# Designing a minibinder for a phage gp6-like connector protein

The target is a phage gp6-like head-tail connector protein from Alphaproteobacteria.

Target sequence: MILTEVSAPSREAMPIRAFGEHLRLGSGFADDGSQDAILELYLRSAMAAIEARISRALLARSFVVAVSDWRSDACQPLPLAPVRSVESVALLTGEEDRAEVAPESWSLMRDDARPRLVGRFGRNLPRIPRGGRAEIRFVAGYGAAWGDVPADLRQAVFLLAAHFHENRGEGALSGRMIPFGVLMLIEAYRAIRIGRGAA

Starting binder sequence: MVLFDGIRSFEEFVRELNEFLESAKKEGAEDHFVVFRYEDDELFFRYLDLDSEEFEEDLEEFLEEIREDFEELERRKRQ

Backbone model:
Amino acid sequence: MILTEVSAPSREAMPIRAFGEHLRLGSGFADDGSQDAILELYLRSAMAAIEARISRALLARSFVVAVSDWRSDACQPLPLAPVRSVESVALLTGEEDRAEVAPESWSLMRDDARPRLVGRFGRNLPRIPRGGRAEIRFVAGYGAAWGDVPADLRQAVFLLAAHFHENRGEGALSGRMIPFGVLMLIEAYRAIRIGRGAA
Amino acid sequence: MVLFDGIRSFEEFVRELNEFLESAKKEGAEDHFVVFRYEDDELFFRYLDLDSEEFEEDLEEFLEEIREDFEELERRKRQ
Repeated sequence: MILTEVSAPSREAMPIRAFGEHLRLGSGFADDGSQDAILELYLRSAMAAIEARISRALLARSFVVAVSDWRSDACQPLPLAPVRSVESVALLTGEEDRAEVAPESWSLMRDDARPRLVGRFGRNLPRIPRGGRAEIRFVAGYGAAWGDVPADLRQAVFLLAAHFHENRGEGALSGRMIPFGVLMLIEAYRAIRIGRGAA
Repeated sequence: MVLFDGIRSFEEFVRELNEFLESAKKEGAEDHFVVFRYEDDELFFRYLDLDSEEFEEDLEEFLEEIREDFEELERRKRQ
């Protein structure tokens, strides 16, 4: 499964000024705007890492998920929550020939923790071509504005982005471990996933 | 960002990532935040600047780190 962001959140949705203020409390950071590009990069990287960790989109935007097989004949779980809408479903051959699936044949089964694409009226999802894939385009996230993101997740993003800033000397935007203080803030959102694999 | 999940082997991940990055370069992408999620909760992530002179070294370093950790994770599964 490969999940790709169609469009990043707009720069206006990114809390660059508030993050700069967060850094001032810890480091004496001067906010003259010259660092905005690198602060934005830290914020976007922290958001991406947290989103992947807890399987949730923070800021609402479009994604595409590519799968080679449906999870079951009539159901495909979506990799991020909350899902706001499914925009399209397409089938692609191994030669990249694309066919849109009629919207009347599928629907979104909404669930806070386990959103799913399902075949409408209990029907199966259309067969994925041999050697091909399905692509599901969907919108996920809490809302378009930073204030729509839950407060503990907003704090987690700032702490992780600050961690990246402190370690910016060599490969700072690389890692395997999310700091314990960040994990404590996001863990409850992972706990909602407990039923994901428990059919 | 791009997230790779449910990949069954390190060799499959390397193949899928290289294909993705080659396609991204042809389409004019400048960078990506790459996440590899192994099983439930093991994450590997790296910011990759596709226009950097260090890109090939950065990619190789990222893949080597994952390879080493993947071998350890597979070893623990046998115990």

All structures and outcomes here are model-based predictions, and none has been tested by experiment.

## Step 1: Met1Tyr and Arg46Val

The binder's N-terminal Met1 pairs backbones with target Glu5 and rests on Ala48, while its third-strand Arg46 hydrogen-bonds to target Ser174. How should this variant rank against the running best in predicted binding?

Far below it, so the starting design stays. Tyr1 gains packing on target Glu5 and Phe63 but loses the backbone pairing, and Val46 makes no lasting contact. The lost hydrogen bonds probably outweigh the added packing.

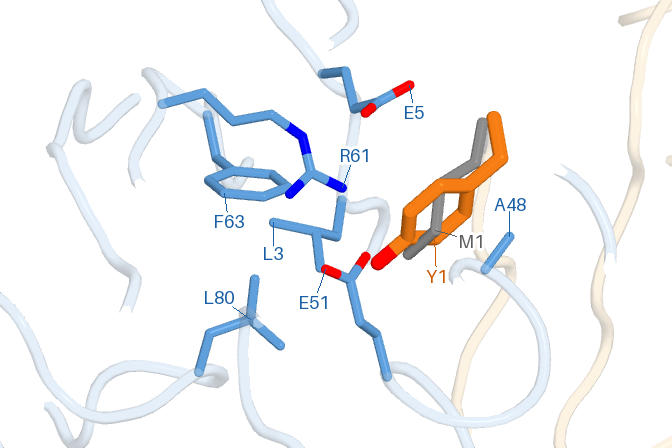
Met1Tyr near target Glu5, Ala48 and Phe63, with the old side chain gray, the new one orange and target residues blue. Throughout, dashed lines are the polar contacts of just the one model drawn; the text goes by what most predictions agree on, which may be fewer bonds.

## Step 2: Arg37Asn and Phe45His

On the binder's second strand, Arg37 hydrogen-bonds to target Ser55 and the Ala52 backbone. On its third, Phe45 packs against target Ala49, Phe164 and loop residues Leu173 to Gly175. Keep or toss, for predicted binding?

Toss; it worsens greatly. Asn37 only leans on target Arg196. His45 hydrogen-bonds to the loop backbone but leaves Ala49 and Phe164, suggesting a ring too small and polar for this hydrophobic patch.

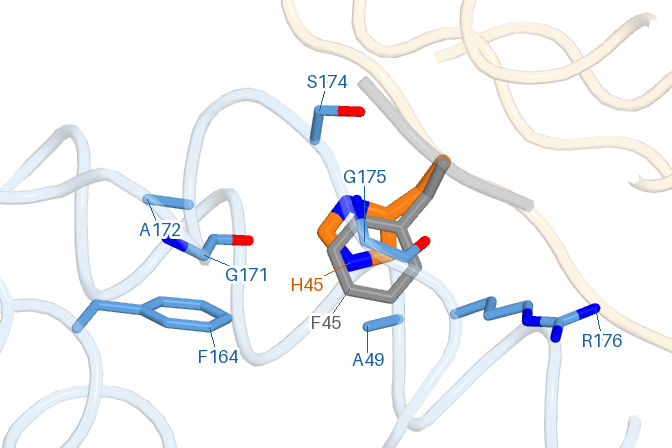
Phe45His near target Ala49, Phe164 and Gly175.

## Step 3: Phe33Tyr and Glu42Asp

The binder's second-strand Phe33 lies on the target helix at Ser45, Ala48 and Ala49. Its third-strand Glu42 forms a salt bridge with target Arg176. Is this variant expected to out-bind the running best?

No, it falls short. Tyr33 loses Ala49, and Asp42, one methylene shorter than glutamate, apparently cannot reach Arg176.

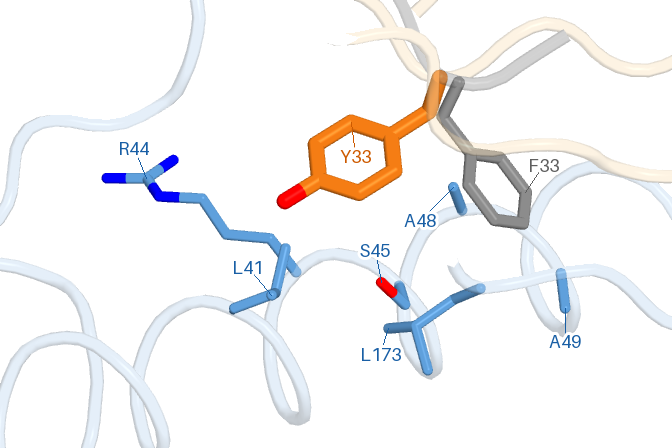
Phe33Tyr near target Ser45, Ala48 and Ala49.

## Step 4: Arg37Val and Leu43Phe

Binder Arg37 hydrogen-bonds to target Ala52 and Ser55, and third-strand Leu43 nestles against target Ala52 and Arg53. Where does predicted binding stand against the running best?

Far below. Val37 has no side-chain donors and loses contact. Phe43 trades Ala52 for Ile178, and binder Tyr47 loses its backbone bond to target Leu173, hinting that the strand sits less well.

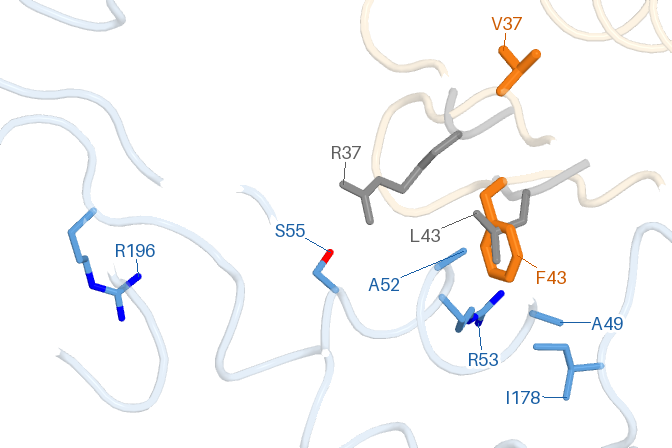
Leu43Phe and Arg37Val near target Ala52, Arg53, Ser55 and Ile178.

## Step 5: Leu43Trp and Phe45Arg

Binder Leu43 covers target Ala52 and Arg53, and Phe45 covers target Ala49 and Phe164. Do the binding predictions say keep or toss?

Toss; the variant does much worse, and the model cannot place it reliably. Tryptophan may crowd the helix, and arginine would bring charge into a nonpolar patch, but both explanations are conjecture.

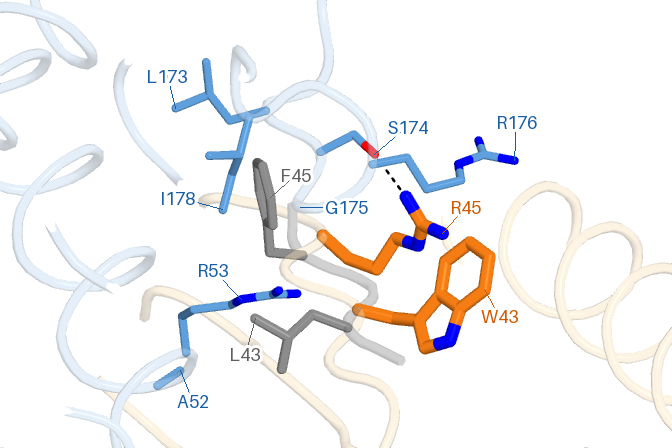
Phe45Arg and Leu43Trp near target Ala52, Arg53 and Gly175.

## Step 6: Asp5Asn and Asp41Tyr

The binder's first-strand Asp5 pairs backbones with target Met1. Its third-strand Asp41 forms a salt bridge with target Arg190 and a backbone hydrogen bond to Arg53. Can this variant out-bind the running best in the model?

No, it falls far short, and its placement is uncertain. Removing negative charge and adding bulk beside target arginines may hurt, though no dependable contacts confirm it.

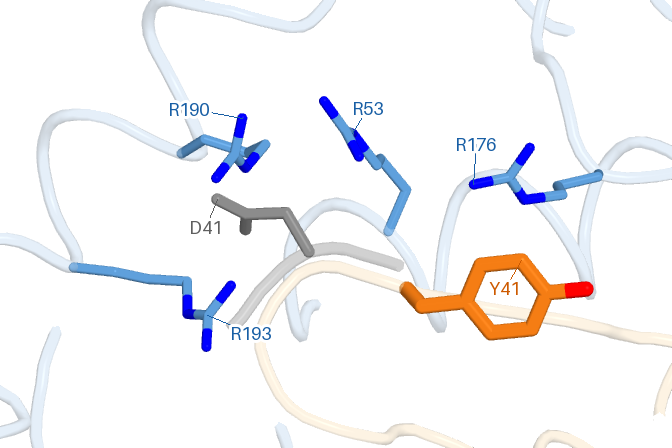
Asp41Tyr laid onto the earlier design's pose, near target Arg53 and Arg190.

## Step 7: Leu43Phe and Glu65Leu

Binder Leu43 sits on target Ala52 and Arg53, while Glu65, in the second helix, grazes target Ser174. How does expected binding compare with the running best?

It is lower. Phe43 again swaps Ala52 for Ile178, and Leu65 stays clear of the target. Since Glu65 contributed little contact, the ring's fit is the likelier problem. The larger drop in step 4 suggests that losing Arg37 also costs something.

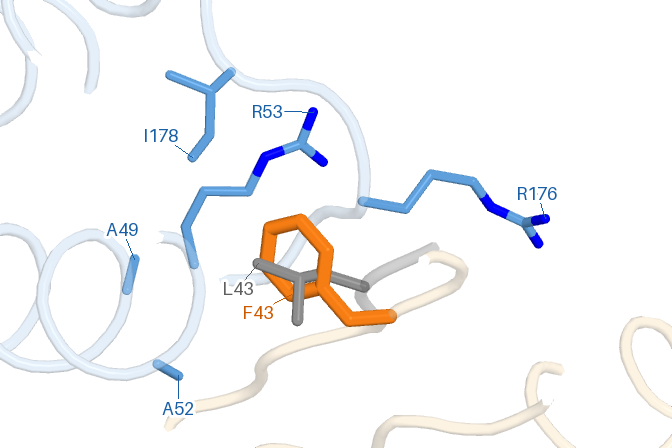
Leu43Phe near target Ala52, Arg53 and Ile178.

## Step 8: Leu3Trp and Glu16Tyr

The binder's first-strand Leu3 pairs backbones with target Leu3 and packs against it and Ala52. Glu16, in the first helix, brushes target Ile2. Keep or toss, going by modelled binding?

Toss; it drops sharply. Trp3 adds target Glu51 and Leu80, and Tyr16 settles on Ile2, but binder Phe33 leaves target Ala49. These contacts hardly explain such a drop, though the indole may wedge the surfaces apart.

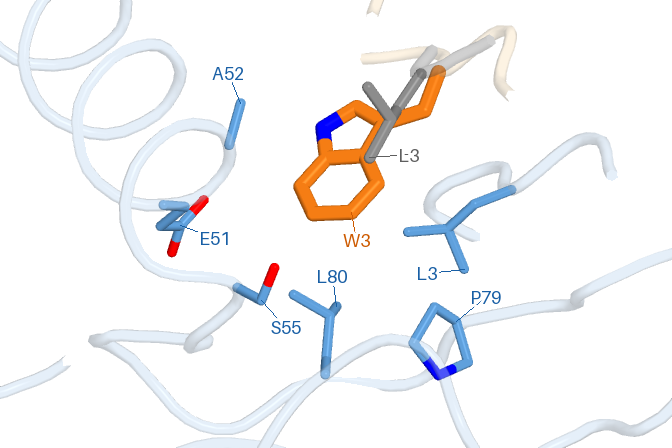
Leu3Trp near target Leu3, Glu51, Ala52 and Leu80.

## Step 9: Phe33Glu and Asp41Glu

Binder Phe33 covers target Ser45, Ala48 and Ala49, and Asp41 engages target Arg53 and Arg190. Is this variant predicted to out-bind the running best?

No, it trails by a wide margin, with no trustworthy bound arrangement. A carboxylate against alanines would plausibly be costly to strip of water, but the longer Glu41 may share the blame.

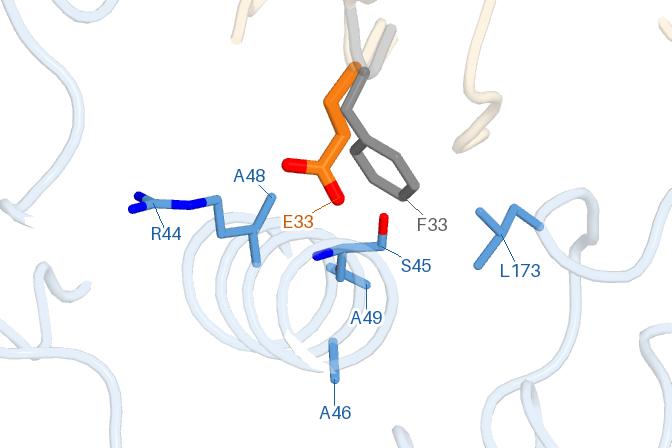
Phe33Glu laid onto the earlier design's pose, near target Ser45, Ala48 and Ala49.

## Step 10: Glu16Tyr and Arg37Asn

Binder Glu16 lightly touches target Ile2, and Arg37 hydrogen-bonds to target Ala52 and Ser55. How should predicted binding rank against the running best?

Below it. Tyr16 packs on Ile2, while Asn37 is seemingly too short to reach arginine's partners. Each mutation appeared in a steeper decline, which casts suspicion on Phe45His in step 2 and Leu3Trp in step 8.

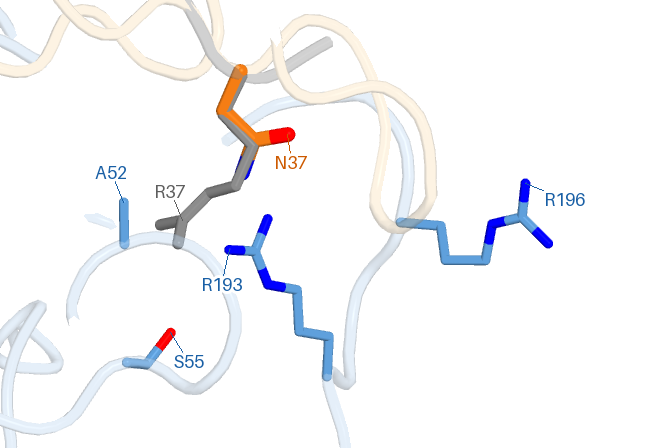
Arg37Asn near target Ala52 and Ser55.

## Step 11: Leu3Ala and Asp41Glu

Binder Leu3 packs between target Leu3 and Ala52, and Asp41 contacts target Arg53 and Arg190. Keep or toss, in terms of computed binding?

Toss; it is far worse. Ala3 keeps the backbone pairing but loses its packing, probably leaving a gap. Glu41 retains the charge yet holds neither arginine.

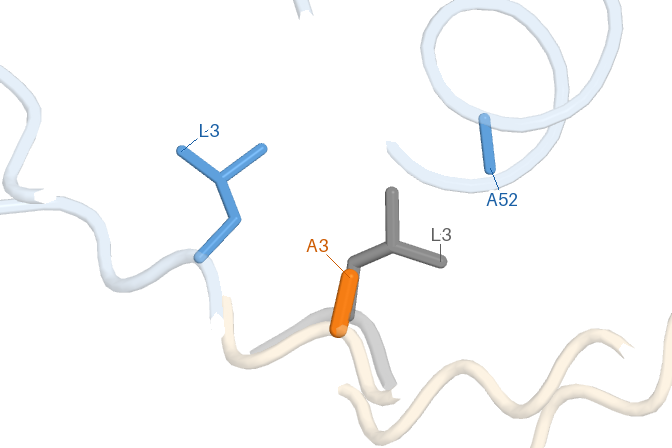
Leu3Ala near target Leu3 and Ala52.

## Step 12: Leu43Lys and Phe45Asn

Binder Leu43 and Phe45 together cover target Ala49, Ala52, Arg53 and Phe164. Can this variant be expected to out-bind the running best?

No, it falls well behind, and the model finds no convincing fit. Polar replacements likely dismantle the hydrophobic center, and lysine may also be repelled by Arg53.

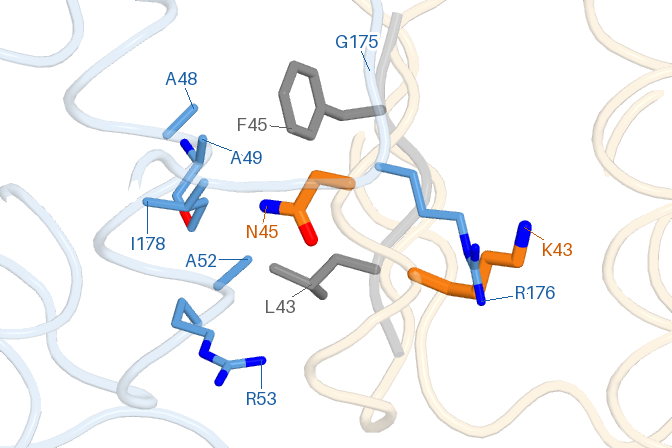
Phe45Asn and Leu43Lys laid onto the earlier design's pose, near target Ala49, Ala52 and Arg53.

## Step 13: Val2Glu and Phe20Ile

The binder's first-strand Val2 skims target Ile2, Leu3 and Thr4, and its first-helix Phe20 rests on Thr4. Where does modelled binding rank against the running best?

Far below. Glu2 hydrogen-bonds to Thr4, but Ile20 leaves it and merely grazes Ile2. Losing hydrophobic bulk may loosen the support behind the binder's first strand.

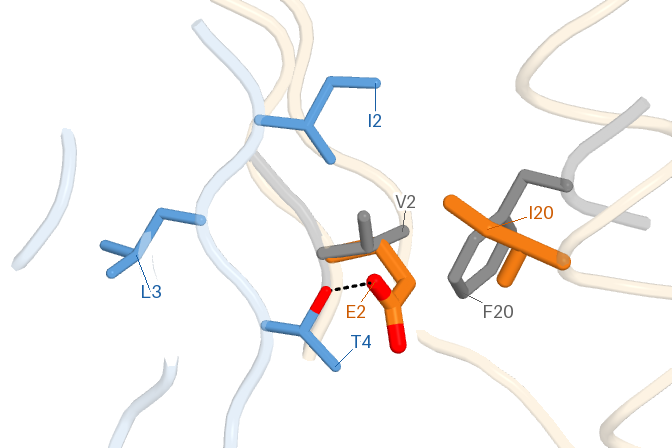
Val2Glu and Phe20Ile near target Ile2, Leu3 and Thr4.

## Step 14: Phe33Arg and Leu43Ala

Binder Phe33 and Leu43 both lie on one target helix, at Ser45, Ala48 and Ala49 and at Ala52 and Arg53, respectively. Keep or toss, for predicted binding?

Toss; it worsens. Arg33 hydrogen-bonds to target Ser45 and packs on Arg44 and Ala48. Ala43 no longer reaches the helix, a loss that may outweigh the new bond.

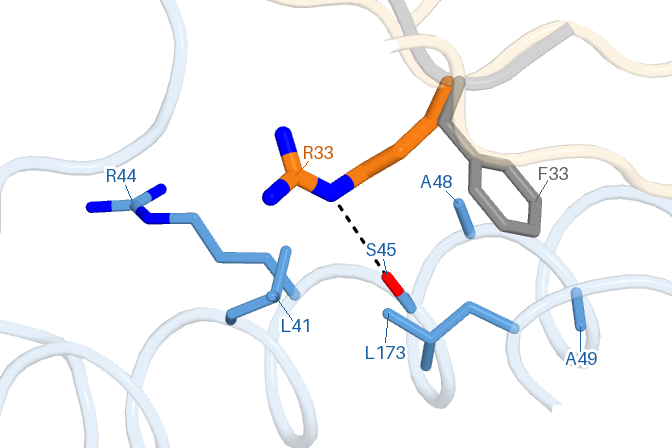
Phe33Arg near target Arg44, Ser45 and Ala48.

## Step 15: Val2Glu and Leu43Ile

Binder Val2 skims the target's first strand, and Leu43 packs on target Ala52 and Arg53. Can this variant out-bind the running best, as computed?

No, it falls far short, and its position is unresolved. Val2Glu has now featured in two large declines, so it is suspect, although isoleucine's different branching could also fit poorly.

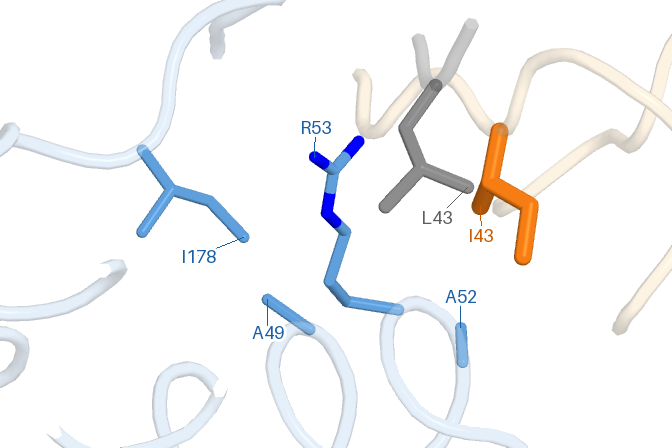
Leu43Ile laid onto the earlier design's pose, near target Ala52 and Arg53.

## Step 16: Phe33Asn and Val35Ile

Binder Phe33 lies on target Ser45, Ala48 and Ala49, and its strand neighbor Val35 touches target Ala52. How should predicted binding rank against the running best?

Above it, and this variant becomes the running best. Asn33 hydrogen-bonds to Ser45 while still packing there and on Ala48. Ile35 spans Ala48 and Ala52. A compact, neutral amide may suit the serine while isoleucine covers the alanines, but their shares cannot be separated.

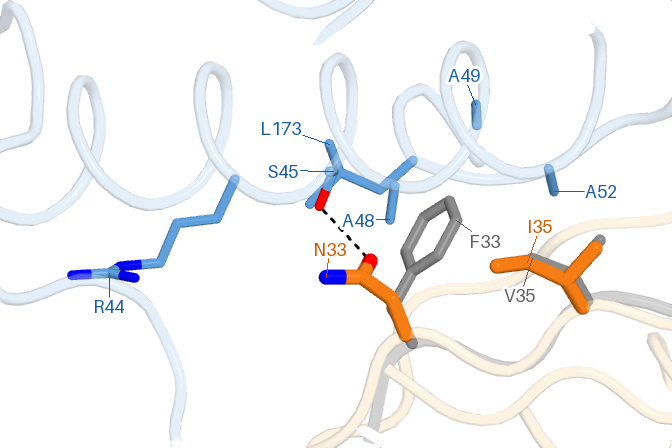
Phe33Asn and Val35Ile near target Ser45, Ala48 and Ala52.

## Step 17: Asp41Gly and Phe45Trp

In the running best, binder Asp41 only grazes target Arg53 and Arg190. Phe45 packs on target Ala49, Phe164 and Leu173 to Gly175. Keep or toss, going by expected binding?

Keep; it improves, and both mutations join the running best. Trp45 gives up Leu173 but extends to target Arg176, Met177 and Ile178, while Gly41 remains marginal. Binder Glu42 gains a salt bridge to target Arg53, though Arg46 loses its hydrogen bond. The indole probably fills the patch better, and glycine's flexibility may help too.

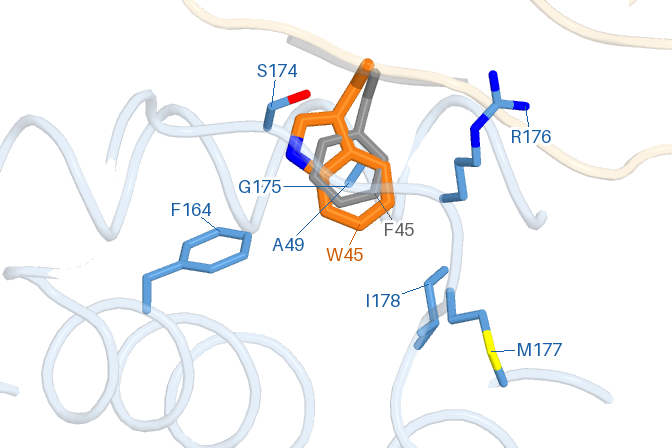
Phe45Trp near target Ala49, Phe164, Met177 and Ile178.

## Step 18: Ile7Phe and Lys77Arg

Neither the binder's loop residue Ile7 nor its second-helix Lys77 makes lasting contact with the target. Is this variant predicted to out-bind the running best?

No, it roughly ties, and neither mutation is kept. Phe7 reaches target Ile2, and Arg77 stays out of contact. Such peripheral packing apparently adds little.

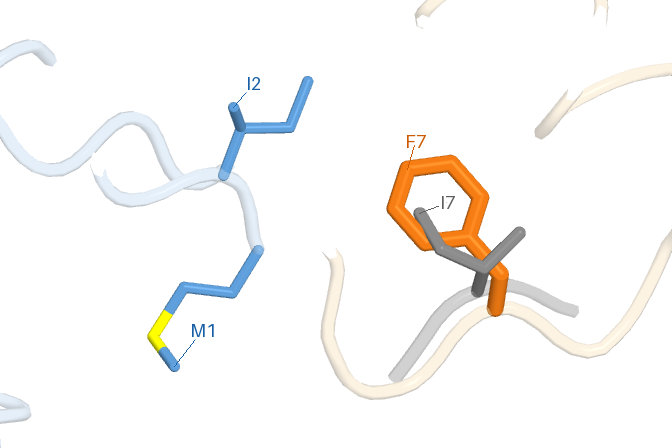
Ile7Phe near target Met1 and Ile2.

## What the target wants

The best design comes from step 17 and carries Phe33Asn, Val35Ile, Asp41Gly and Phe45Trp. It is predicted to bind better than the start, with a confidently modelled interface.

Final binder sequence: MVLFDGIRSFEEFVRELNEFLESAKKEGAEDHNVIFRYEDGELFWRYLDLDSEEFEEDLEEFLEEIREDFEELERRKRQ

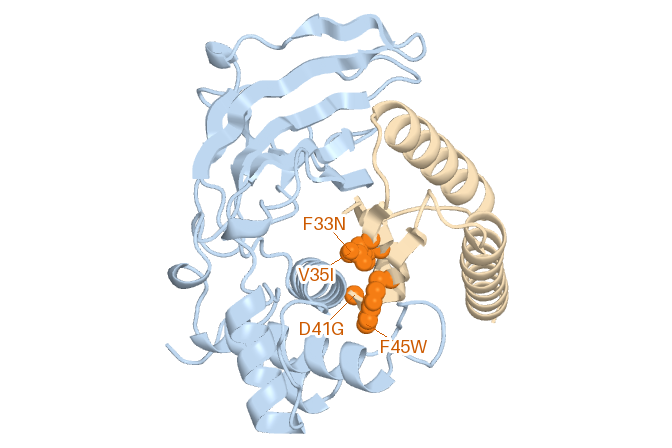
The final complex, with the target pale blue, the binder pale orange and side chains changed from the start as orange spheres.

Because mutations came in pairs, single-position preferences are inferences. The predictions favor backbone pairing at two edges: binder Met1, Leu3 and Asp5 with the target's first strand, and binder Trp45 and Tyr47 with target Gly175 and Leu173.

Between those edges, they favor well-fitted hydrophobic side chains: leucine at binder positions 3 and 43 and isoleucine at 35 over the target's helix alanines, and tryptophan at 45 against target Phe164 and Ile178. Around this core, they favor binder Asn33 facing target Ser45, Arg37 reaching target Ala52 and Ser55, acidic residues near target Arg53 and Arg176, and glycine at binder position 41.

On the binder, the predictions argue against resizing Leu3 or Leu43, putting polar or charged residues at 45, shortening Arg37, enlarging residue 41 and placing glutamate at 2.